# Mutating a nanobody against a bacterial hemerythrin

The target, a hemerythrin from unclassified Candidatus Margulisiibacteriota: MDFIVWNDTYSLNVANINEQHKELFELINNFYRGVDKSINKKTLSKVLAEFLNYTKYHFSTEETFLHKHDYPYYEEHKLVHDKFIMEIVDFQKAFNNDDIQPTIELLKFIKNWLISHIFIMDKQYSTYFQENDMIPG

The starting binder, a 119-residue nanobody: EVQLQESGGGLVQAGGSLRLSCAASGRTDLISSMGWFRQAPGKEREFVAEIRLLVGKTYYADSVKGRFTISRDNAKNTVYLQMNSLKPEDTAVYYCAAIGIHSVRPDYWGQGTQVTVSS

This is the structural model for those sequences.
Amino acid sequence: MDFIVWNDTYSLNVANINEQHKELFELINNFYRGVDKSINKKTLSKVLAEFLNYTKYHFSTEETFLHKHDYPYYEEHKLVHDKFIMEIVDFQKAFNNDDIQPTIELLKFIKNWLISHIFIMDKQYSTYFQENDMIPG
Amino acid sequence: EVQLQESGGGLVQAGGSLRLSCAASGRTDLISSMGWFRQAPGKEREFVAEIRLLVGKTYYADSVKGRFTISRDNAKNTVYLQMNSLKPEDTAVYYCAAIGIHSVRPDYWGQGTQVTVSS
């Protein structure tokens, strides 16, 4: 059973960003399954690294798009992305040092962050570009 | 919305200890850090301590490092500030603060609790 499930309410009017969000959902589900099944630390560390690397890639894609189109709130959007990366990187370091274990609480944090980020901040830029005829429908 | 409620303030002699508590309620899934600021009479509000709720990483102002310890109980949505070796300079109103998951600065503030350290 999937921990986070895509549906069209998450869709933005930017096809490649939608595909990257779908990939993030899959990576979150993979991480959840690893935690739920108590897979070994080395494998779980690799799953976390894959999630983090793709998140950085996705944020870079989104930030480049916002910057290219002179989105007025680009800087605030990027700061929120940087803060999330910092949280996950710090968790990764603590996990690799055996100071902390991934739990369902971590996965709930990641899920809640992503869902609310899409609905609050990503929808904001999608609406902005739609109203200014900058995003092809 | 997030609400913050401080408790544990009071009067204490220099060298003594106090423990402050801050309980968060409401949409606590929308906060990533909690911490403490303080404001002495005639001074600006200043940072004291912060704990990041996910990993438990802590930060302290230099003036309190080694004397104050911030900790958390995520099950109770509560953070604590253990204040040891108190000095008259620690006298202030202490405010609990929380940083939202989509913010880089405090979004939520408590009403404050008075700490008075007498010589």

The site was a mostly helical surface running from target Leu79 to around Met121. The nanobody's CDR2 loop met acidic Glu87 and Asp90 and hydrophobic Phe91, Leu106 and Phe109. Its CDR3 lay against Leu79, Val80 and the area around Trp113, and both CDR1 and CDR3 hydrogen-bonded to Lys83. Numbering is sequential along each chain and follows no antibody scheme.

All structures and effects on binding here are a model's predictions, and none was measured. Each design was made from, and compared with, the best one so far, called the parent.

1. With p.Leu54Trp in CDR2, the binder was predicted to underperform the parent. The leucine had rested against target Leu106 and Phe109. Tryptophan kept Phe109 but traded Leu106 for Glu105, and binder Arg52 lost its contact with target Met86. The indole may have been too bulky to settle into this hydrophobic patch.

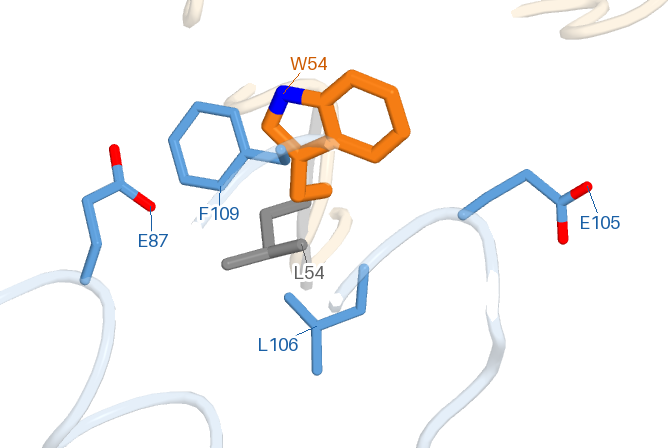
The p.Leu54Trp mutation, with the old side chain in gray, the new one in orange, and target Glu87, Glu105, Leu106 and Phe109 in blue. Each close-up shows one of several predicted models, with close polar atoms joined by dashes; the text follows the consensus of the predictions, so the two can differ.

2. After p.Ser33Asn in CDR1 and p.Arg52Leu in CDR2, the modelled binder held the target far more loosely than the parent did. Ser33 had made no lasting contact, whereas Arg52 had leaned on target Met86 and formed salt bridges with Glu87 and Asp90. The mutant could not be placed reliably, so its contacts are unknown. Leucine cannot pair with acids, a plausible cause, although this design alone could not separate the mutations.

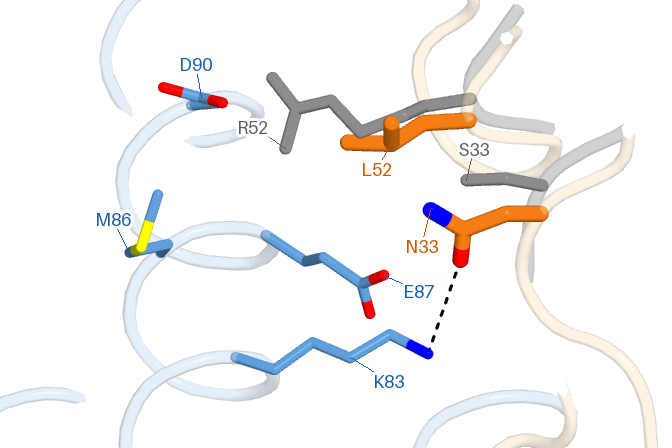
The p.Ser33Asn and p.Arg52Leu mutations, with target Lys83, Met86, Glu87 and Asp90.

3. The p.Ser32Lys variant, altered in CDR1, was expected to bind more weakly than the parent. Serine had hydrogen-bonded to target Lys83, while lysine only grazed Lys83, Glu87 and Phe109. The backbone hydrogen bonds from binder Gly100 and Ser103 to Lys83 also vanished. A long, positive side chain beside the target's own lysine probably disturbed the whole arrangement.

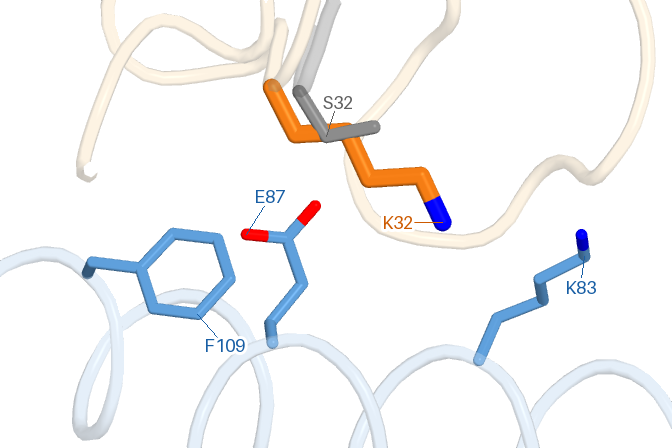
The p.Ser32Lys mutation, with target Lys83, Glu87 and Phe109.

4. Given p.Ser33Asn alone, the model expected essentially unaltered binding. Where serine had made no steady contact, asparagine brushed target Lys83, and binder Asp29 gained a hydrogen bond to target Asn112. The mutation was not kept, but its neutrality pointed to p.Arg52Leu as the main problem in design 2.

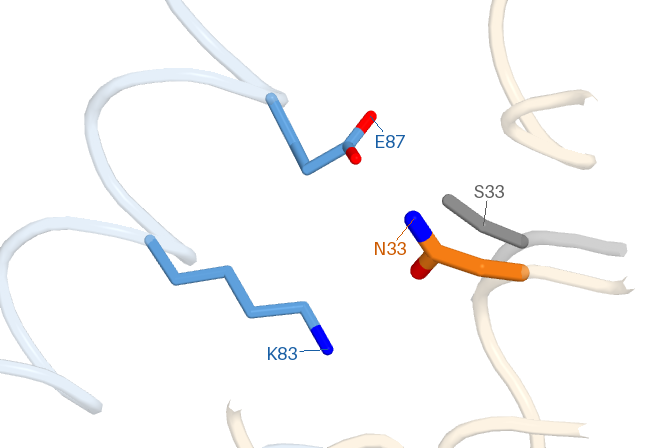
The p.Ser33Asn mutation, with target Lys83 and Glu87.

5. With p.Val55Ile in CDR2, the binder was predicted to perform like the parent. Both side chains sat against target Asp90 and Phe91, suggesting room for an extra methyl group but little reward for it. New hydrogen bonds from binder Asp29 to target Asn112 and from binder His102 to target Trp113 brought no clear benefit.

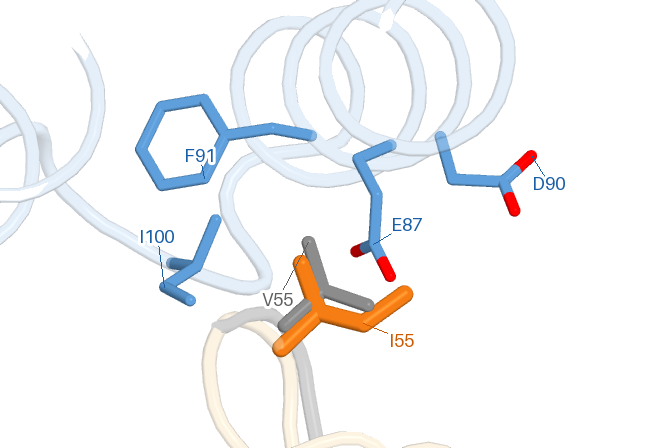
The p.Val55Ile mutation, with target Glu87, Asp90, Phe91 and Ile100.

6. After p.Val104Thr in CDR3, the modelled binder held on about as tightly as the parent. Valine had touched target Leu79, whereas threonine, similar in shape but polar, only skimmed Lys83. The valine's hydrophobic contact apparently contributed little.

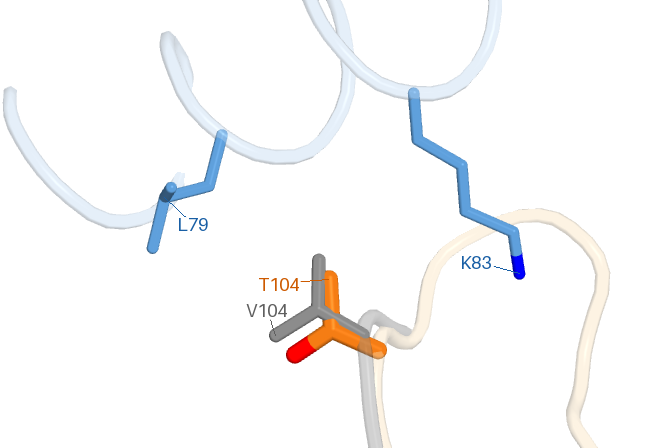
The p.Val104Thr mutation, with target Leu79 and Lys83.

7. The p.Ser103Gly variant, also in CDR3, was expected to bind on par with the parent. This position hydrogen-bonded to target Lys83 through its backbone, and glycine preserved that bond, which probably made the side chain dispensable. Elsewhere, binder Lys57 gained a salt bridge with target Asp90.

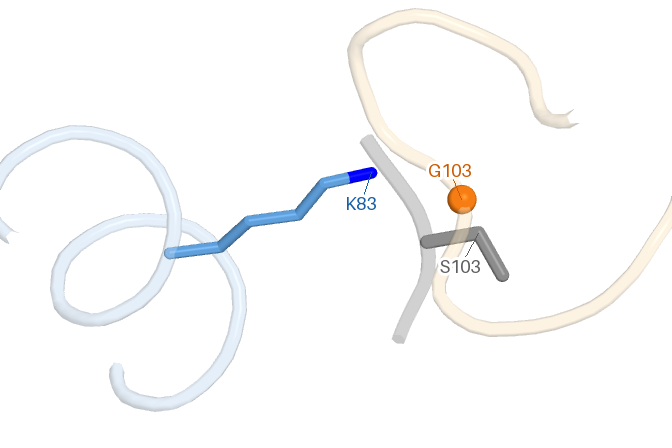
The p.Ser103Gly mutation, with target Lys83.

8. Given p.Leu54Phe, the model expected diminished binding. Phenylalanine retained target Leu106 but contacted Phe91 in place of Phe109. Over in CDR3, binder His102 lost its contact with target Val80 and its hydrogen bond to Ser116. Both aromatic replacements at position 54 had now cost contacts elsewhere, suggesting that a ring here shifted how the nanobody sat.

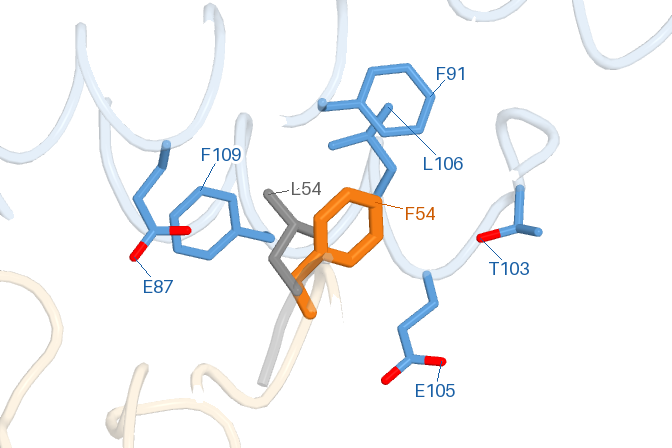
The p.Leu54Phe mutation, with target residues including Phe91, Leu106 and Phe109.

9. With p.Asp29His in CDR1 and p.Arg52Pro in CDR2, the binder was predicted to underperform the parent by a wide margin. Histidine settled against target Asn112, which aspartate had only grazed, but proline lost the arginine's hold on Met86, Glu87 and Asp90. Binder Leu54 picked up target Glu87, while binder His102 gained Ile120 but lost Val80, Trp113 and its hydrogen bond to Ser116. Proline, which removes the charge and constrains the backbone, was the likelier culprit, though neither mutation was tried alone.

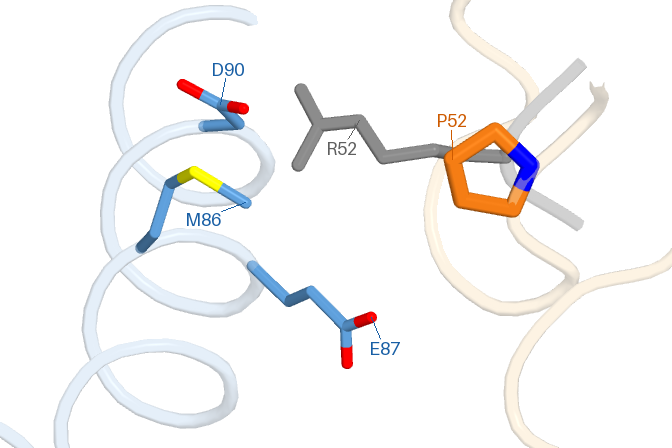
The p.Arg52Pro mutation, with target Met86, Glu87 and Asp90.

10. After p.Val104Gln, the modelled binder held the target more tightly than the parent, which was still the starting nanobody. Glutamine exchanged the valine's packing against target Leu79 for glancing contacts with Leu79, Val80 and Lys83. Target Trp113 gained a hydrogen bond with binder His102 and lost one with the backbone of binder Ile101. These contacts did not explain the gain. The design became the new parent.

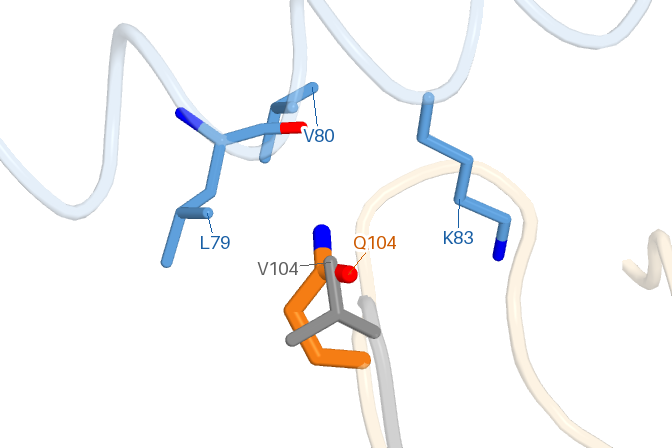
The p.Val104Gln mutation, with target Leu79, Val80 and Lys83.

11. The p.His102Gln variant, in CDR3, was expected to bind more strongly than the parent. Histidine had lain against target Val80, Trp113, Ser116 and His117, hydrogen-bonding to Trp113, Ser116 and the His117 backbone. Glutamine gave up Val80, kept the other neighbours, and bonded to Ser116, His117 and the Trp113 backbone. Next door, binder Ile101 regained its backbone bond to Trp113 and nestled against target Phe109 and Asn112. Replacing the rigid ring may have let the loop fit more closely. The mutation was carried forward.

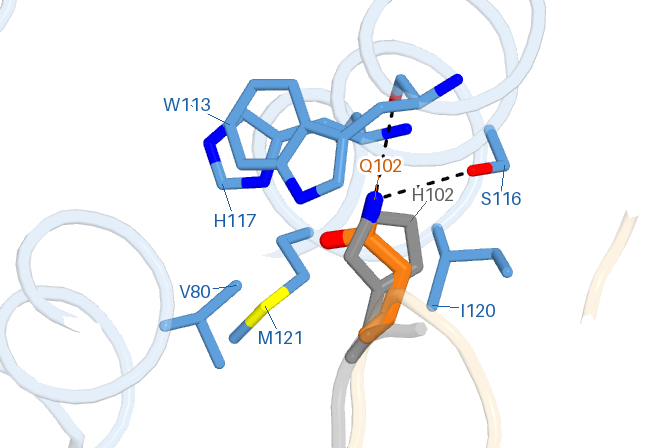
The p.His102Gln mutation, with target residues including Val80, Trp113, Ser116 and His117.

12. Given p.Arg52Tyr, the model expected binding to stay about the same. Tyrosine maintained the packing against target Met86 and Glu87 but lost the salt bridges to Glu87 and Asp90, while binder Lys57 formed one with Asp90. A charge at position 52 therefore seemed optional, perhaps provided that a large side chain covered the surface and a neighbour paired with the acid. The parent kept its arginine.

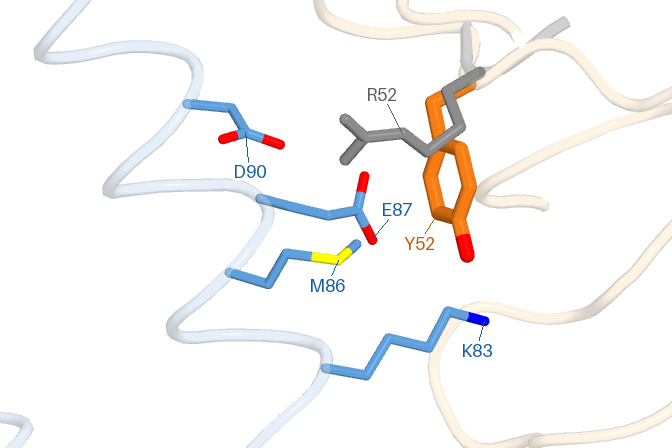
The p.Arg52Tyr mutation, with target Lys83, Met86, Glu87 and Asp90.

13. With p.Lys57Gly in CDR2, the binder was predicted to fall short of the parent. Lysine had made only light contact with target Asp90, and glycine made none that lasted. Binder Leu54 also lost target Phe91, and binder Ile101 lost Phe109. The lysine's charge may have mattered more than its faint contact implied, or glycine may have loosened the loop.

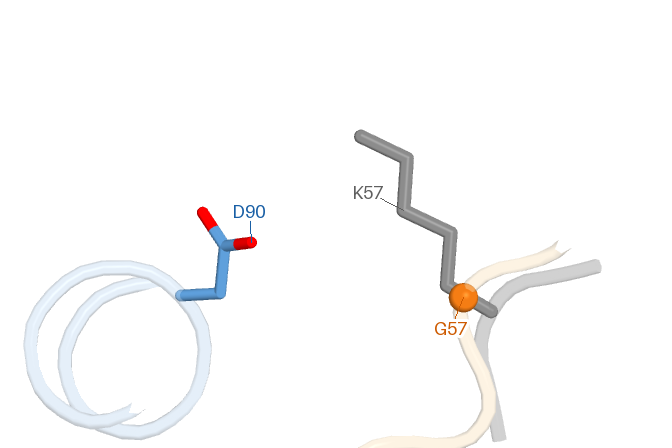
The p.Lys57Gly mutation, with target Asp90.

14. After p.Leu30Phe in CDR1 and p.Gln102Leu in CDR3, the modelled binder gripped the target more tightly than the parent did. Phe30 rested on target Asn112, which Leu30 had hardly reached, and binder Asp29 added a backbone hydrogen bond to the same residue. Leu102 gave up the glutamine's hydrogen bonds but stayed against target Trp113, Ser116 and His117 and extended to Ile120. Fit may thus have mattered more than polarity at position 102, although the gain could not be assigned to either mutation. Both were carried forward.

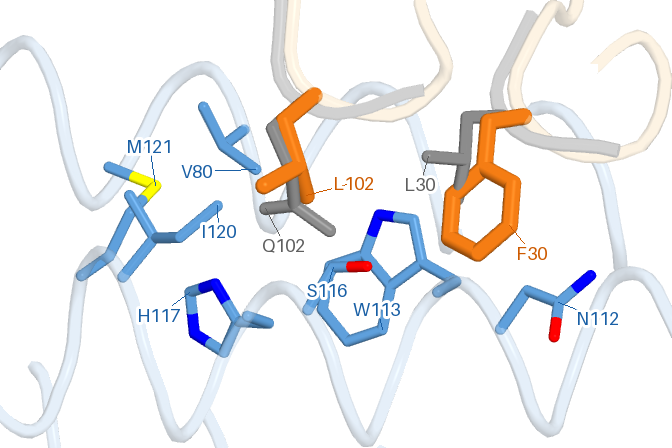
The p.Leu30Phe and p.Gln102Leu mutations, with target residues including Asn112, Trp113, Ser116, His117 and Ile120.

15. The p.Gln104Ile variant was expected to bind about as well as the parent. In this parent, glutamine hydrogen-bonded to the backbone of target Leu79, and isoleucine replaced that bond with packing against the same residue. The exchange seemed even, leaving it unclear why glutamine had earlier beaten the similarly hydrophobic valine. Gln104 stayed.

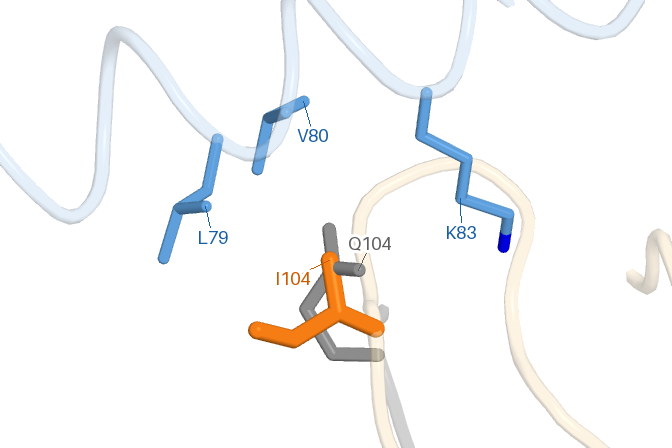
The p.Gln104Ile mutation, with target Leu79, Val80 and Lys83.

16. Given p.Val55Arg, the model expected greatly diminished binding. Arginine kept the valine's contacts with target Asp90 and Phe91, reached Ala94 and Ile100, and formed a salt bridge with Asp90. However, binder Arg52 lost its own bridge to Asp90 and its contact with Met86, and binder Asp29 lost a hydrogen bond to target Asn112. The new arginine probably competed with Arg52 for the same acid, gaining local contacts at the expense of the wider interface.

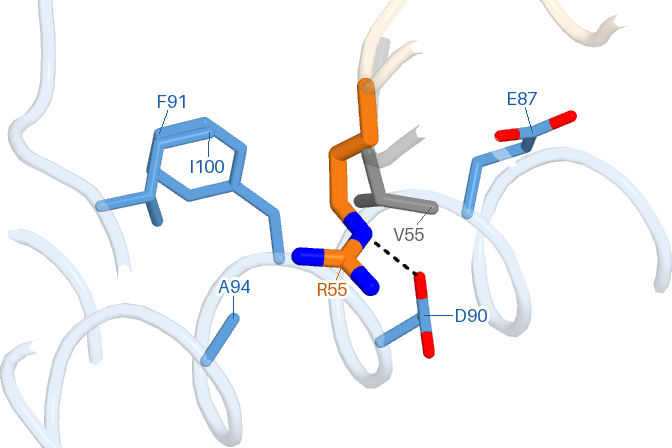
The p.Val55Arg mutation, with target Glu87, Asp90, Phe91, Ala94 and Ile100.

The best overall was design 14, which differed from the start by p.Leu30Phe, p.His102Leu and p.Val104Gln. It was predicted to bind far better than the starting nanobody, with a confidently modelled interface.

Its sequence: EVQLQESGGGLVQAGGSLRLSCAASGRTDFISSMGWFRQAPGKEREFVAEIRLLVGKTYYADSVKGRFTISRDNAKNTVYLQMNSLKPEDTAVYYCAAIGILSQRPDYWGQGTQVTVSS

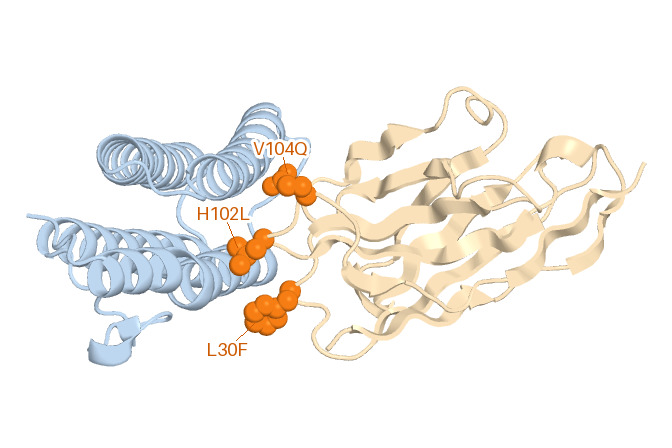
The whole final complex, with the target in pale blue, the binder in pale orange, and side chains that differ from the start as orange spheres.

For this target, the predictions favored a binder that surrounds Lys83 with hydrogen bonds, supplied by a small Ser32 and the backbone of Gly100 and Ser103. Facing target Met86, Glu87 and Asp90, they favored a large residue with a polar tip at binder position 52, either arginine or tyrosine, with Lys57 nearby. The patch formed by target Phe91, Leu106 and Phe109 suited modest aliphatic side chains: leucine at binder position 54, and valine or isoleucine at 55.

Around target Trp113, the predictions favored binder Ile101 followed by glutamine rather than histidine at 102, or better still Leu102 combined with Phe30 against target Asn112. Binder position 104 accepted glutamine or isoleucine, and positions 33 and 103 tolerated the changes tried. The things to avoid, as modelled, were aromatic rings at 54, lysine at 32, glycine at 57, arginine at 55 and, judging from paired mutations, leucine or proline at 52.